Reading a binder against the arginine strand of a cyanobacterial esterase

In the middle of this binding site, an arginine sits on a strand whose other exposed side chains are mostly hydrophobic. A binder here has to cover greasy neighbors and still accommodate a positive charge. The target is an SGNH hydrolase-type esterase domain-containing protein from Cyanophyceae. The SGNH hydrolases are a large enzyme family, many of whose members cleave esters.

Target sequence: MRICFIGDSFVNGTGDPECLGWTGRICVAAQKQGYDVTYYNLGVRRETSADIKARWLQEVSCRLSPADDGRVVFSFGTNDTTIETDKTRIDFVESTENTRQILQVARQKFPVLMVGAPPIIDAEQNARTARLWNNSSKFV

The starting binder is a minibinder of 65 residues, with two helices followed by a short strand.

Starting binder sequence: SDEEALKILFETVLAFIKGEKPEFAISKSDDPDEHIEEFLQKIADVYAGKLSPSEGGVIVNLPPQ

Predicted structure:
Amino acid sequence: MRICFIGDSFVNGTGDPECLGWTGRICVAAQKQGYDVTYYNLGVRRETSADIKARWLQEVSCRLSPADDGRVVFSFGTNDTTIETDKTRIDFVESTENTRQILQVARQKFPVLMVGAPPIIDAEQNARTARLWNNSSKFV
Amino acid sequence: SDEEALKILFETVLAFIKGEKPEFAISKSDDPDEHIEEFLQKIADVYAGKLSPSEGGVIVNLPPQ
Repeated sequence: MRICFIGDSFVNGTGDPECLGWTGRICVAAQKQGYDVTYYNLGVRRETSADIKARWLQEVSCRLSPADDGRVVFSFGTNDTTIETDKTRIDFVESTENTRQILQVARQKFPVLMVGAPPIIDAEQNARTARLWNNSSKFV
Repeated sequence: SDEEALKILFETVLAFIKGEKPEFAISKSDDPDEHIEEFLQKIADVYAGKLSPSEGGVIVNLPPQ
């Protein structure tokens, strides 16, 4: 089977000293259980729902074929709410509409999982990111 | 806690890879459009200040049409 993981820094595994992220570690666990998994990490740092909307279908289409057992996992949206120039990078109406359009199109083509962002606060982001990746290695 | 959230994430995504039903990633509705609207309500709650962005971590399984 083939699986695309699409999103932002959380999908990318940014700050993971082993450069696997949760995506890589879960796929290692699946392989150890005898599942033939090919995975694609399509996480891009700082991306919003607008950025994901612009690229996801083309990038997934390059990696998943209709003849394959292909699946998609999304995790994005936290960067939509980041304050930039005294307002969110993406407003509520746009964020909601982007997310709806992505999920509605994707579920017509593939099994889809949407994963929310982890509980990380800005002031502790680097330290919690390191703890997050260290803790995720316990599940491999 | 962060460890519980990671365990749920691992178990859910691993089950998804295996083609199994994840225990924690399911809307109560069998309607895939209802699953999407449930997730969008979490986005609405974040913008309304009812949830932090990190608390909006809902896992949604959408079967193909």

Nothing described here has been made or tested in a laboratory; the structures and the effects on binding are all computed.

The distinctive arginine is the target's Arg71. The binder's Phe16, on helix 1, covers it along with Ile3, Val73, Pro111, Val112 and Leu113, and its backbone hydrogen-bonds to Arg71. Helix 2 lies near target helices carrying Thr96, Thr99, Arg100 and Arg107. The binder's strand pairs with the target's, backbone to backbone, at Val112 and Met114. Each mutant below starts from the incumbent, the best design so far, and replaces it only if it is predicted to bind better.

The first mutant combines lysine 7 to glutamate, phenylalanine 10 to lysine and serine 54 to phenylalanine. In the starting binder, Lys7 packs against the target's Phe139, Phe10 covers Arg25, Ile26 and Phe139, and Ser54 rests on Pro119. The target is predicted to associate with this mutant about as readily as with the incumbent, which stays. Glu7 has no steady contact, while Lys10 keeps Ile26 and Phe139 and hydrogen-bonds to the backbone of Phe139. Phe54 reaches Thr78, Pro119 and Ile120. Its larger aromatic surface may offset what is lost at position 7.

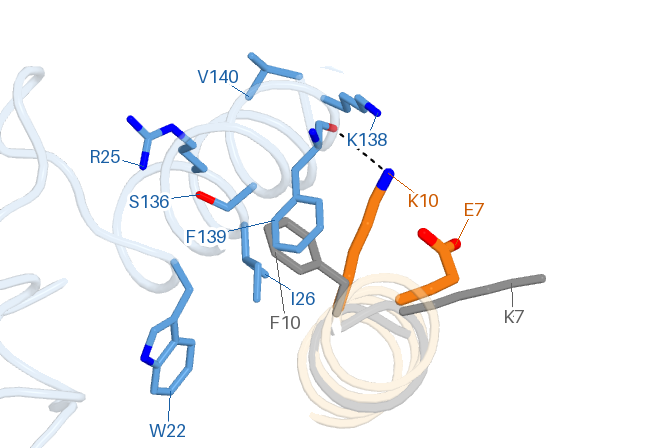
Close-up of lysine 7 to glutamate and phenylalanine 10 to lysine, with old side chains gray, new ones orange, and target residues including Arg25, Ile26 and Phe139 blue. Only one of the repeated predictions is pictured each time, with dashes for its possible hydrogen bonds; the text counts only contacts that most of the models share.

The next mutant combines phenylalanine 16 to asparagine, lysine 18 to glycine and aspartate 33 to asparagine. Phe16 covers the Arg71 patch, Lys18 hydrogen-bonds to the target's Gln33 and packs on Tyr35, and Asp33 forms a salt bridge with the target's Arg107. Carrying these substitutions, the binder is predicted to be severely impaired in binding, and the incumbent stays. The model offers no placement reliable enough to read contacts from. Asparagine is smaller and more polar than phenylalanine, which probably suits the hydrophobic patch poorly, but the three changes cannot be separated.

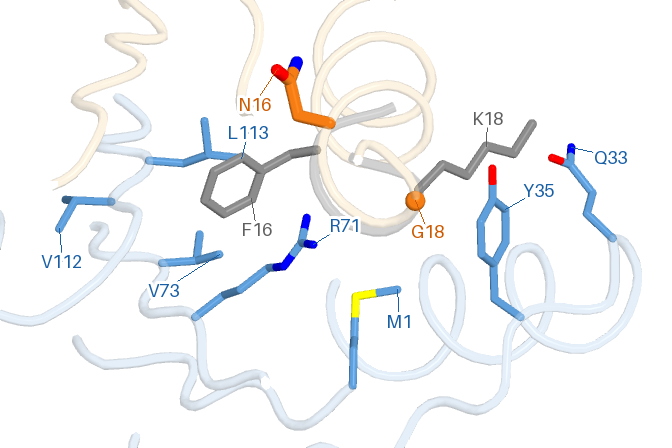
Close-up of phenylalanine 16 to asparagine and lysine 18 to glycine, near the target's Gln33, Tyr35, Arg71 and Leu113.

Position 16 changes again in a mutant with phenylalanine 16 to alanine, glutamate 20 to methionine and serine 54 to glutamine. Phe16 has the contacts already described, Glu20 only grazes the target's Tyr35, and Ser54 rests on Pro119. Applied to the incumbent, the trio is predicted to disfavor binding strongly, so nothing is carried forward. Again the binder's position is too uncertain for its contacts to be trusted. Alanine's small side chain would leave much of the Phe16 patch uncovered, a plausible contributor to the loss.

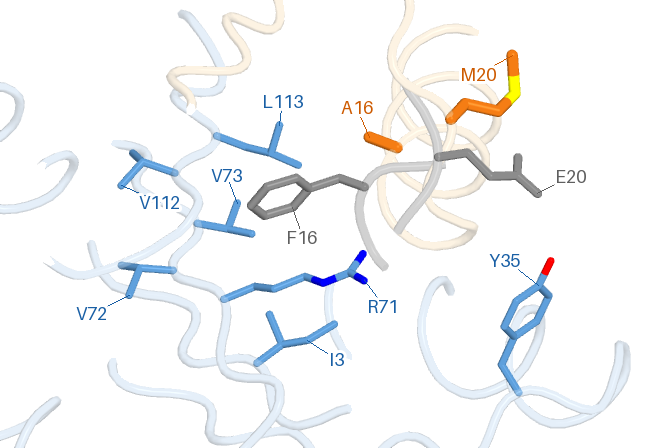
Close-up of phenylalanine 16 to alanine and glutamate 20 to methionine, near the target's Ile3, Tyr35, Arg71 and Leu113.

Now helix 1 takes glutamate 3 to arginine, lysine 7 to leucine and leucine 14 to serine. Glu3 forms a salt bridge with the target's Lys138, Lys7 packs on Phe139, and Leu14 packs on Ala30. The target is expected to associate with this mutant about as readily as with the incumbent, which is kept. Arg3 places a positive charge near Lys138, Leu7 still packs on Phe139, and Ser14 makes only slight contact with Ile26. Like charges should repel, so the contacts alone do not explain why the prediction holds steady.

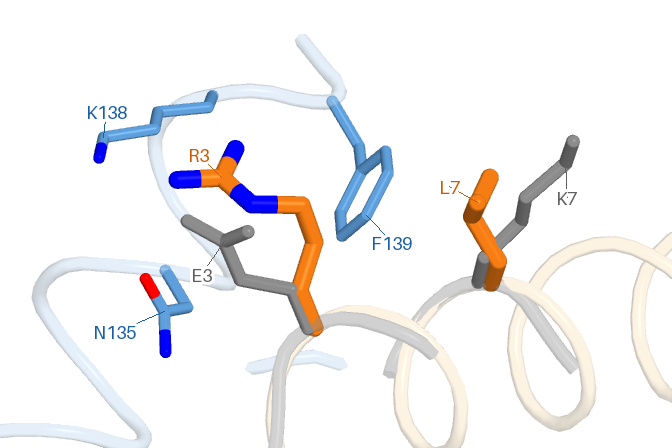
Close-up of glutamate 3 to arginine and lysine 7 to leucine, near the target's Asn135, Lys138 and Phe139.

The following mutant brings valine 13 to methionine, isoleucine 36 to glutamate and leucine 62 to valine. Val13 packs among the target's Phe5, Trp22, Ile26 and Leu113. Ile36 touches Arg100, Leu103 and Gln104. Leu62 packs on Leu103, Arg107 and Val112, and pairs with Val112 through the backbone. Carrying these substitutions, the binder is predicted to be far weaker than the incumbent, which remains in place. No dependable pose emerges, so the contacts cannot say which of the three changes does the damage.

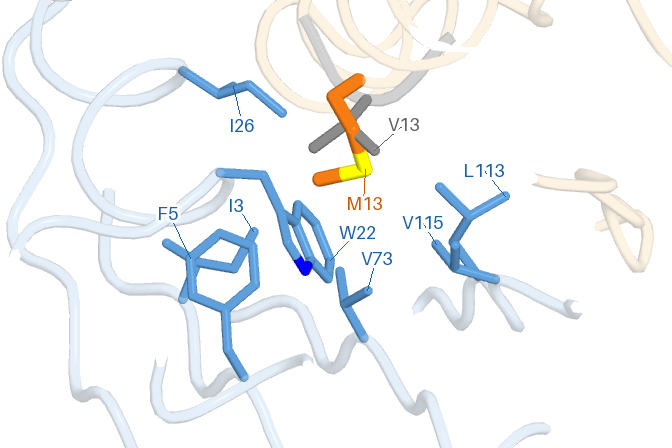
Close-up of valine 13 to methionine, near the target's Phe5, Trp22, Ile26 and Leu113.

The same three positions return as valine 13 to isoleucine, isoleucine 36 to threonine and leucine 62 to histidine, starting from the same contacts. Applied to the incumbent, these substitutions are predicted to disfavor binding, and they are dropped. Ile13 keeps Phe5, Trp22 and Ile26 but not Leu113, and Thr36 keeps Arg100 and Leu103 but not Gln104. His62 loses its backbone pairing with Val112 and sits only loosely against its neighbors. A polar histidine probably suits this spot less well than leucine, though its share of the loss is unknown.

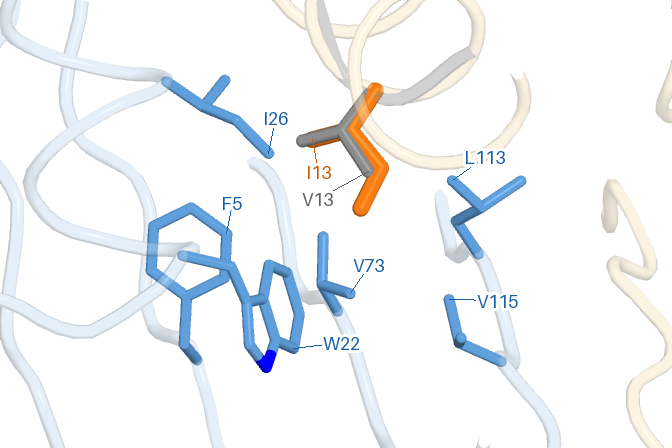
Close-up of valine 13 to isoleucine, near the target's Phe5, Trp22, Ile26 and Leu113.

Another mutant joins isoleucine 43 to threonine, isoleucine 59 to valine and leucine 62 to phenylalanine. Ile43 packs on the target's Thr99, Ile59 on Leu113, and Leu62 on Leu103, Arg107 and Val112. The target is predicted to associate with it about as readily as with the incumbent, which stays. Thr43 has no steady contact, while Val59 still packs on Leu113. Phe62 keeps Arg107, Val112 and the backbone pairing, but not Leu103. Phenylalanine is large and hydrophobic like leucine, which may be why the strand tolerates it.

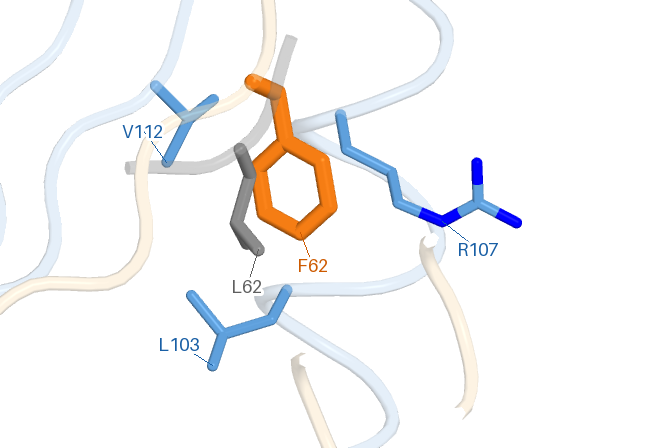
Close-up of leucine 62 to phenylalanine, near the target's Leu103, Arg107 and Val112.

Next come phenylalanine 16 to leucine, lysine 18 to leucine and glutamine 65 to isoleucine. Phe16 covers the Arg71 patch, Lys18 engages the target's Gln33 and Tyr35, and Gln65 packs on Arg107 and Gln108 while pairing with Arg107 through the backbone. Carrying these substitutions, the binder is predicted to be impaired in binding, so the incumbent is unchanged. Leu16 packs only on Leu113 and loses the backbone bond to Arg71. Leu18 keeps Tyr35 but not the hydrogen bond to Gln33, and Ile65 keeps its predecessor's contacts. Leucine is smaller than phenylalanine and probably covers too little of the patch.

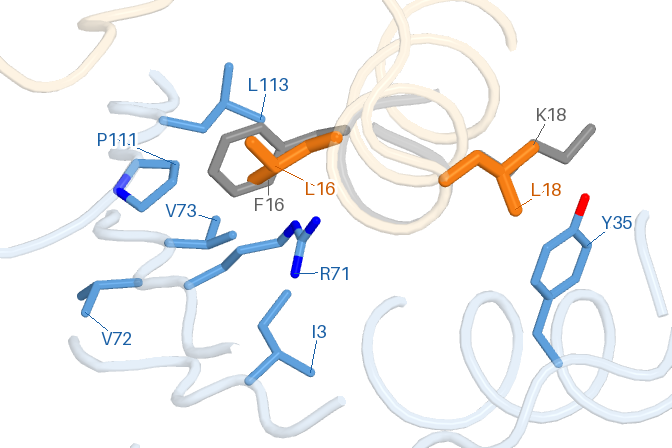
Close-up of phenylalanine 16 to leucine and lysine 18 to leucine, near the target's Ile3, Tyr35, Arg71 and Leu113.

A further mutant has leucine 9 to alanine, tyrosine 47 to methionine and proline 63 to phenylalanine. Leu9 packs on the target's Phe10, Trp22 and Val115. Tyr47 packs on Thr81, Thr88, Asp91, Phe92 and Ser95, and its side chain hydrogen-bonds to the backbone of Ile90. Pro63 only brushes Arg107. Applied to the incumbent, the combination is predicted to be nearly neutral for binding, and it is not adopted. Ala9 now touches Trp133, and Met47 keeps Phe92 and adds Pro119. Phe63 packs on Leu103 and Val112 and pairs with Val112 through the backbone, contacts that may compensate for those lost elsewhere.

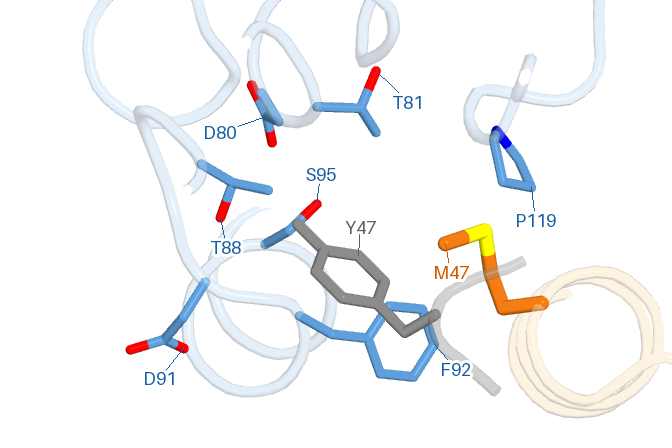
Close-up of tyrosine 47 to methionine, near the target's Thr81, Thr88, Phe92 and Pro119.

Threonine 12 to leucine, lysine 18 to arginine and glutamine 65 to asparagine make up the next mutant. Thr12 packs on the target's Leu113, Lys18 engages Gln33 and Tyr35, and Gln65 lies by Arg107 and Gln108. The target is expected to associate with it about as readily as with the incumbent, which holds its place. Leu12 still packs on Leu113, and Asn65 hydrogen-bonds to Arg107 and Gln108. Arg18 keeps both of lysine's contacts, probably because it is also long and positively charged.

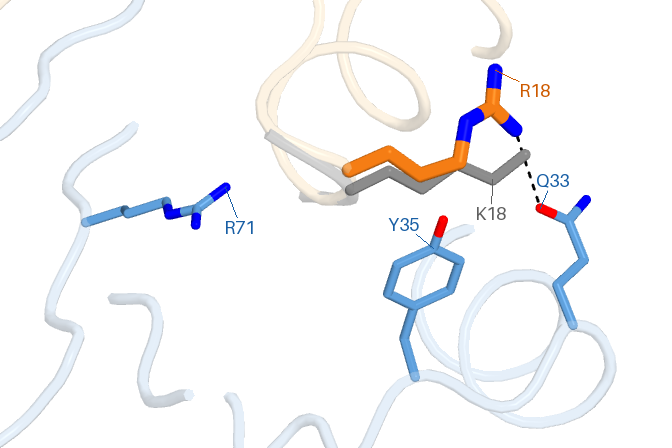
Close-up of lysine 18 to arginine, near the target's Gln33, Tyr35 and Arg71.

Helix 1 then receives valine 13 to phenylalanine, isoleucine 17 to glutamate and lysine 18 to tryptophan. Val13 sits among the target's Phe5, Trp22, Ile26 and Leu113. Ile17 packs on Met1 and Ile3, with a backbone hydrogen bond to Arg71, and Lys18 engages Gln33 and Tyr35. Carrying these substitutions, the binder is predicted to be greatly impaired in binding, and the incumbent stays. The modelled placement is too unsure to yield contacts. Glu17 would set a negative charge where Ile17 met hydrophobic side chains, a likely but unproven part of the problem.

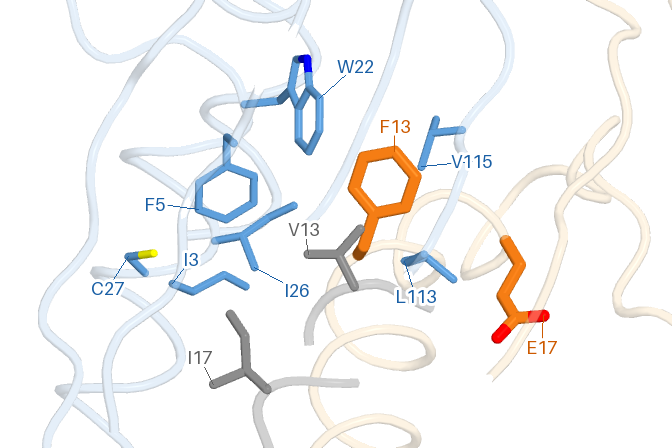
Close-up of valine 13 to phenylalanine and isoleucine 17 to glutamate, with the variant laid onto the earlier design's pose, near the target's Ile3, Phe5, Trp22 and Ile26.

The next mutant pairs phenylalanine 10 to leucine and leucine 14 to isoleucine with aspartate 33 to glycine. Phe10 covers the target's Arg25, Ile26 and Phe139, Leu14 packs on Ala30, and Asp33 forms its salt bridge with Arg107. Applied to the incumbent, the set is predicted to leave binding about the same, so it is set aside. Leu10 keeps Ile26 and Phe139, Ile14 turns to Phe139, and Gly33 touches nothing steadily. The salt bridge may be dispensable, although the other changes could hide a cost.

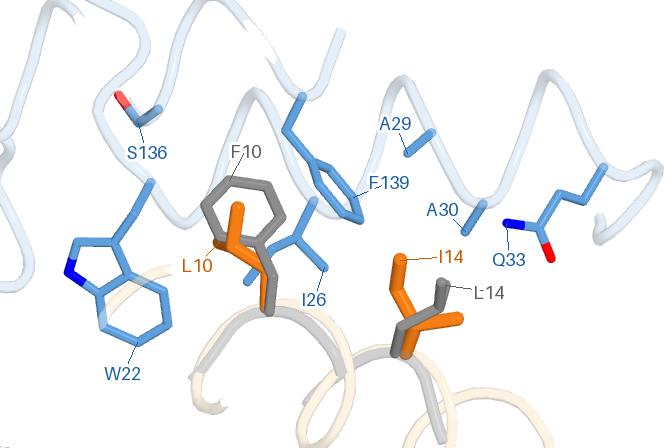
Close-up of phenylalanine 10 to leucine and leucine 14 to isoleucine, near the target's Ile26, Ala30 and Phe139.

A single substitution follows, isoleucine 43 to glutamine, on helix 2. Ile43 packs on the target's Thr99. The target is predicted to associate with this mutant more readily than with the incumbent, so Gln43 is carried forward in a new incumbent. Its side chain hydrogen-bonds to the backbone of Ala117. Nearby, the binder's Phe39 exchanges Thr99 for Gly116, and Tyr47 loses Thr88 and its bond to Ile90. The likely gain is a polar group long enough to form a hydrogen bond that isoleucine cannot.

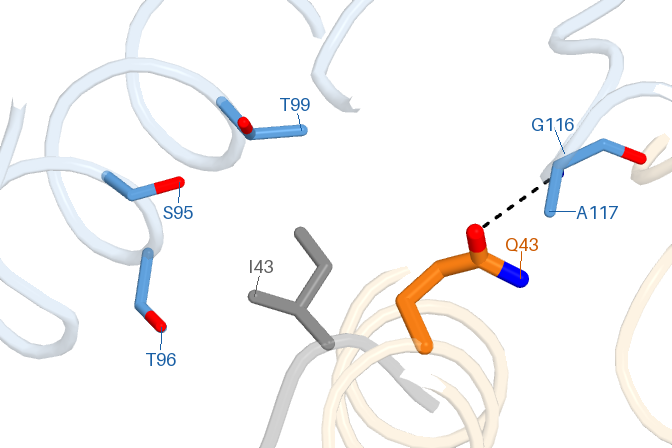
Close-up of isoleucine 43 to glutamine, near the target's Thr99, Gly116 and Ala117.

On that design come tyrosine 47 to leucine, alanine 48 to serine and glycine 57 to leucine. Tyr47 now packs on the target's Thr81, Ala48 has no steady contact, and Gly57 only grazes Ala117. Carrying these substitutions, the binder is predicted to be improved in binding, and all three join the incumbent. Leu47 still packs on Thr81, Ser48 touches nothing steadily, and Leu57 lies loosely along Val115 to Pro118. Elsewhere Gln43 adds a hydrogen bond to the backbone of Phe76, while Glu3 loses its salt bridge with Lys138. The new side chains' own contacts do not show which one helps.

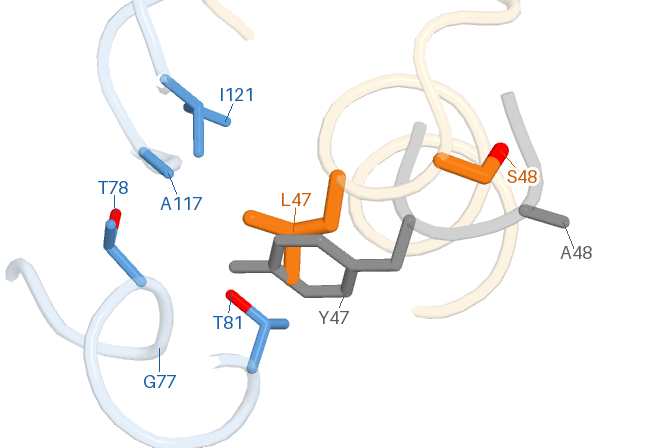
Close-up of tyrosine 47 to leucine and alanine 48 to serine, near the target's Gly77, Thr78 and Thr81.

Larger aromatics arrive together in valine 13 to tyrosine, glutamine 43 to tryptophan and alanine 44 to phenylalanine. Val13 packs on the target's Phe5, Trp22, Ile26 and Leu113. Gln43 hydrogen-bonds to the backbones of Phe76 and Ala117, and Ala44 packs on Phe92. Applied to the incumbent, the trio is predicted to disfavor binding, so Gln43 and its neighbors remain. Tyr13 touches Ile3, Phe5 and Ile26, and Phe44 spans Phe92 and Thr96. Trp43 packs on Gly77 and Gly116 but loses both hydrogen bonds, which may account for some of the loss.

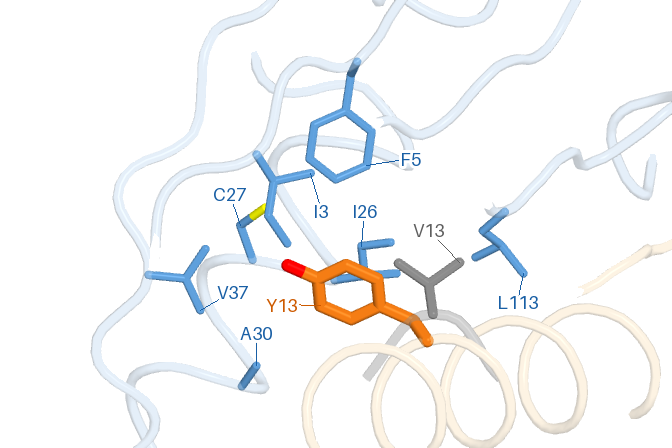
Close-up of valine 13 to tyrosine, near the target's Ile3, Phe5, Ile26 and Leu113.

Proline 53 to leucine is tried alone, in the loop after helix 2. Pro53 lies lightly against the target's Pro119. The target is expected to associate with this mutant less readily than with the incumbent, which stays. Leu53 rests just as lightly near Pro118 and Pro119, and the binder's Val46 even gains a contact with Pro119. These contacts do not explain the decline.

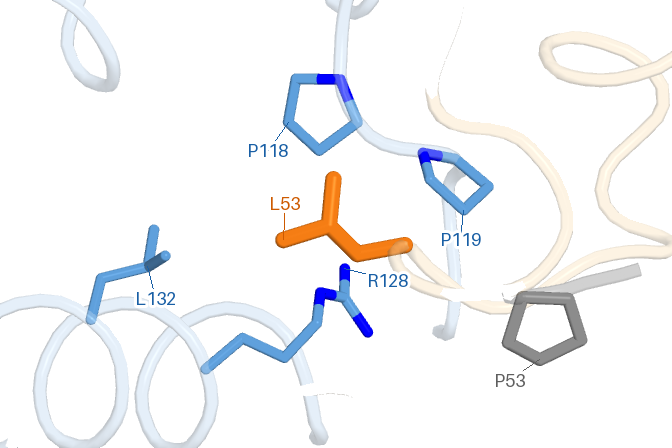
Close-up of proline 53 to leucine, with the old binder laid onto the new pose, near the target's Pro118, Pro119 and Leu132.

The next mutant combines leucine 6 to glutamate, leucine 40 to isoleucine and asparagine 61 to phenylalanine. Leu6 packs on the target's Leu132 and Trp133, Leu40 on Thr96, Thr99 and Arg100, and Asn61 on Leu113. Carrying these substitutions, the binder is predicted to be improved in binding, and all three are carried forward. Glu6 has no steady contact, Ile40 keeps leucine's contacts, and Phe61 still packs on Leu113. A large hydrophobic ring probably suits Leu113 better than a polar asparagine, but no mutant tests that change alone.

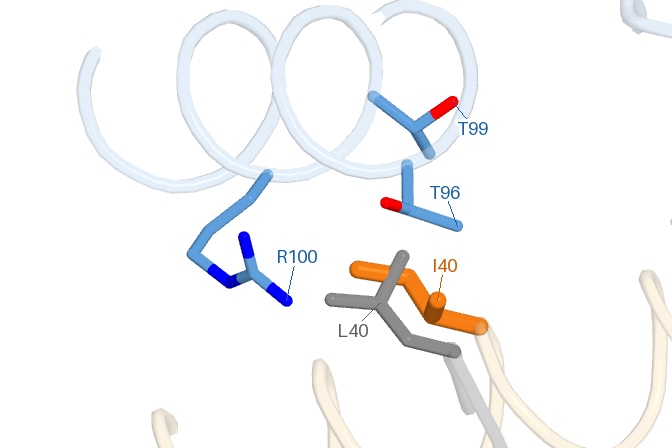
Close-up of leucine 40 to isoleucine, near the target's Thr96, Thr99 and Arg100.

Phenylalanine 16 to glutamine now tests the Arg71 patch by itself. Phe16 packs on the target's Ile3, Arg71, Val72, Val73, Pro111, Val112 and Leu113, with its backbone bonded to Arg71. Applied to the incumbent, the substitution is predicted to disfavor binding, and Phe16 stays. Gln16 keeps the backbone bond, packs on Arg71 and Leu113, and its side chain hydrogen-bonds to the backbone of Val72. That new bond probably does not repay the hydrophobic cover lost over Ile3, Val73, Pro111 and Val112.

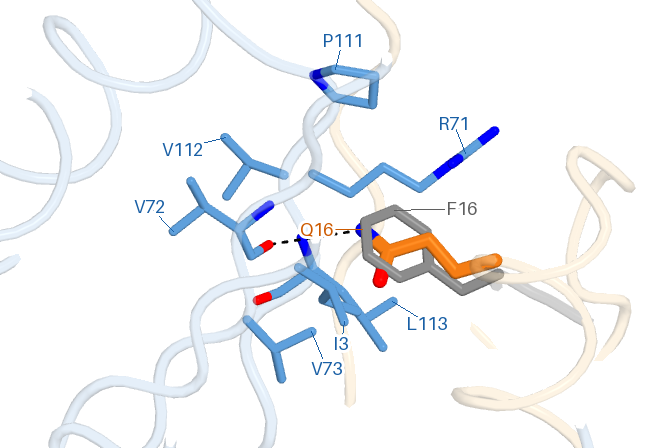
Close-up of phenylalanine 16 to glutamine, near the target's Ile3, Arg71, Val73 and Leu113.

Another single change is lysine 50 to aspartate, in the loop following helix 2. Lys50 comes close to the target's Asn134 without a firm contact. The target is predicted to associate with this mutant about as readily as with the incumbent, which is retained. Asp50 has no steady contact. Since Asn134 is uncharged and was hardly touched, reversing the charge probably matters little here.

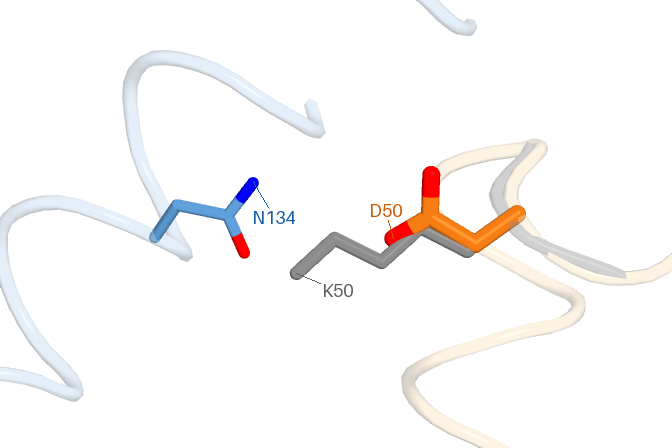
Close-up of lysine 50 to aspartate, near the target's Asn134.

The overall best is therefore the incumbent that carries glutamine 43, leucine 47, serine 48, leucine 57, glutamate 6, isoleucine 40 and phenylalanine 61. It is predicted to bind far better than the starting design, with a confidently modelled interface.

Final binder sequence: SDEEAEKILFETVLAFIKGEKPEFAISKSDDPDEHIEEFIQKQADVLSGKLSPSEGLVIVFLPPQ

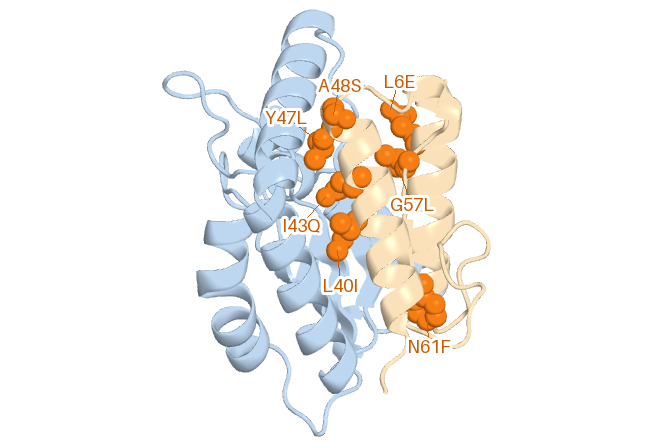
The whole final complex, with the target pale blue, the binder pale orange, and the side chains that differ from the start shown as orange spheres.

What this target wants, as far as the predictions go, is first a large aromatic side chain over the Arg71 patch. Phe16 fills that role. Asparagine, alanine, leucine and glutamine all appear in weaker mutants, and glutamine does so alone. A hydrogen bond to the strand does not make up for the missing bulk.

Beside it, the predictions favor keeping Val13 against Phe5, Trp22 and Ile26. Methionine, isoleucine, phenylalanine and tyrosine all come in weaker mutants, though never alone. Ile17 should probably stay hydrophobic near Met1 and Ile3, since its one replacement, glutamate, came in a far weaker combination. At position 18, a long, positively charged side chain looks best for meeting Gln33 and Tyr35: arginine is tolerated, while glycine, leucine and tryptophan appear only in weaker combinations.

On helix 2, position 43 favors glutamine, whose side chain can bond to the backbone of Ala117. This is the clearest single gain. Threonine is about neutral in company, and tryptophan belongs to a weaker trio. Ile36 is best left hydrophobic, with the same caution about combined changes. Glu37, never varied, keeps a salt bridge with Arg100 in the final model.

On the binder's strand, position 62 favors a large hydrophobic residue against Val112. Phenylalanine is tolerated there, while valine and histidine occur in weaker sets. Phe61 against Leu113 belongs to a favorable set but is not proven alone. In the loop, Pro53 is worth keeping, even though its contacts do not say why.

Some positions look forgiving. Lys50 can reverse its charge with little predicted effect, and the salt bridges from Glu3 to Lys138 and from Asp33 to Arg107 seem dispensable, although neither was tested alone. The main things to avoid are small or polar replacements at Phe16, and giving up the hydrogen bonds of Gln43 for sheer bulk.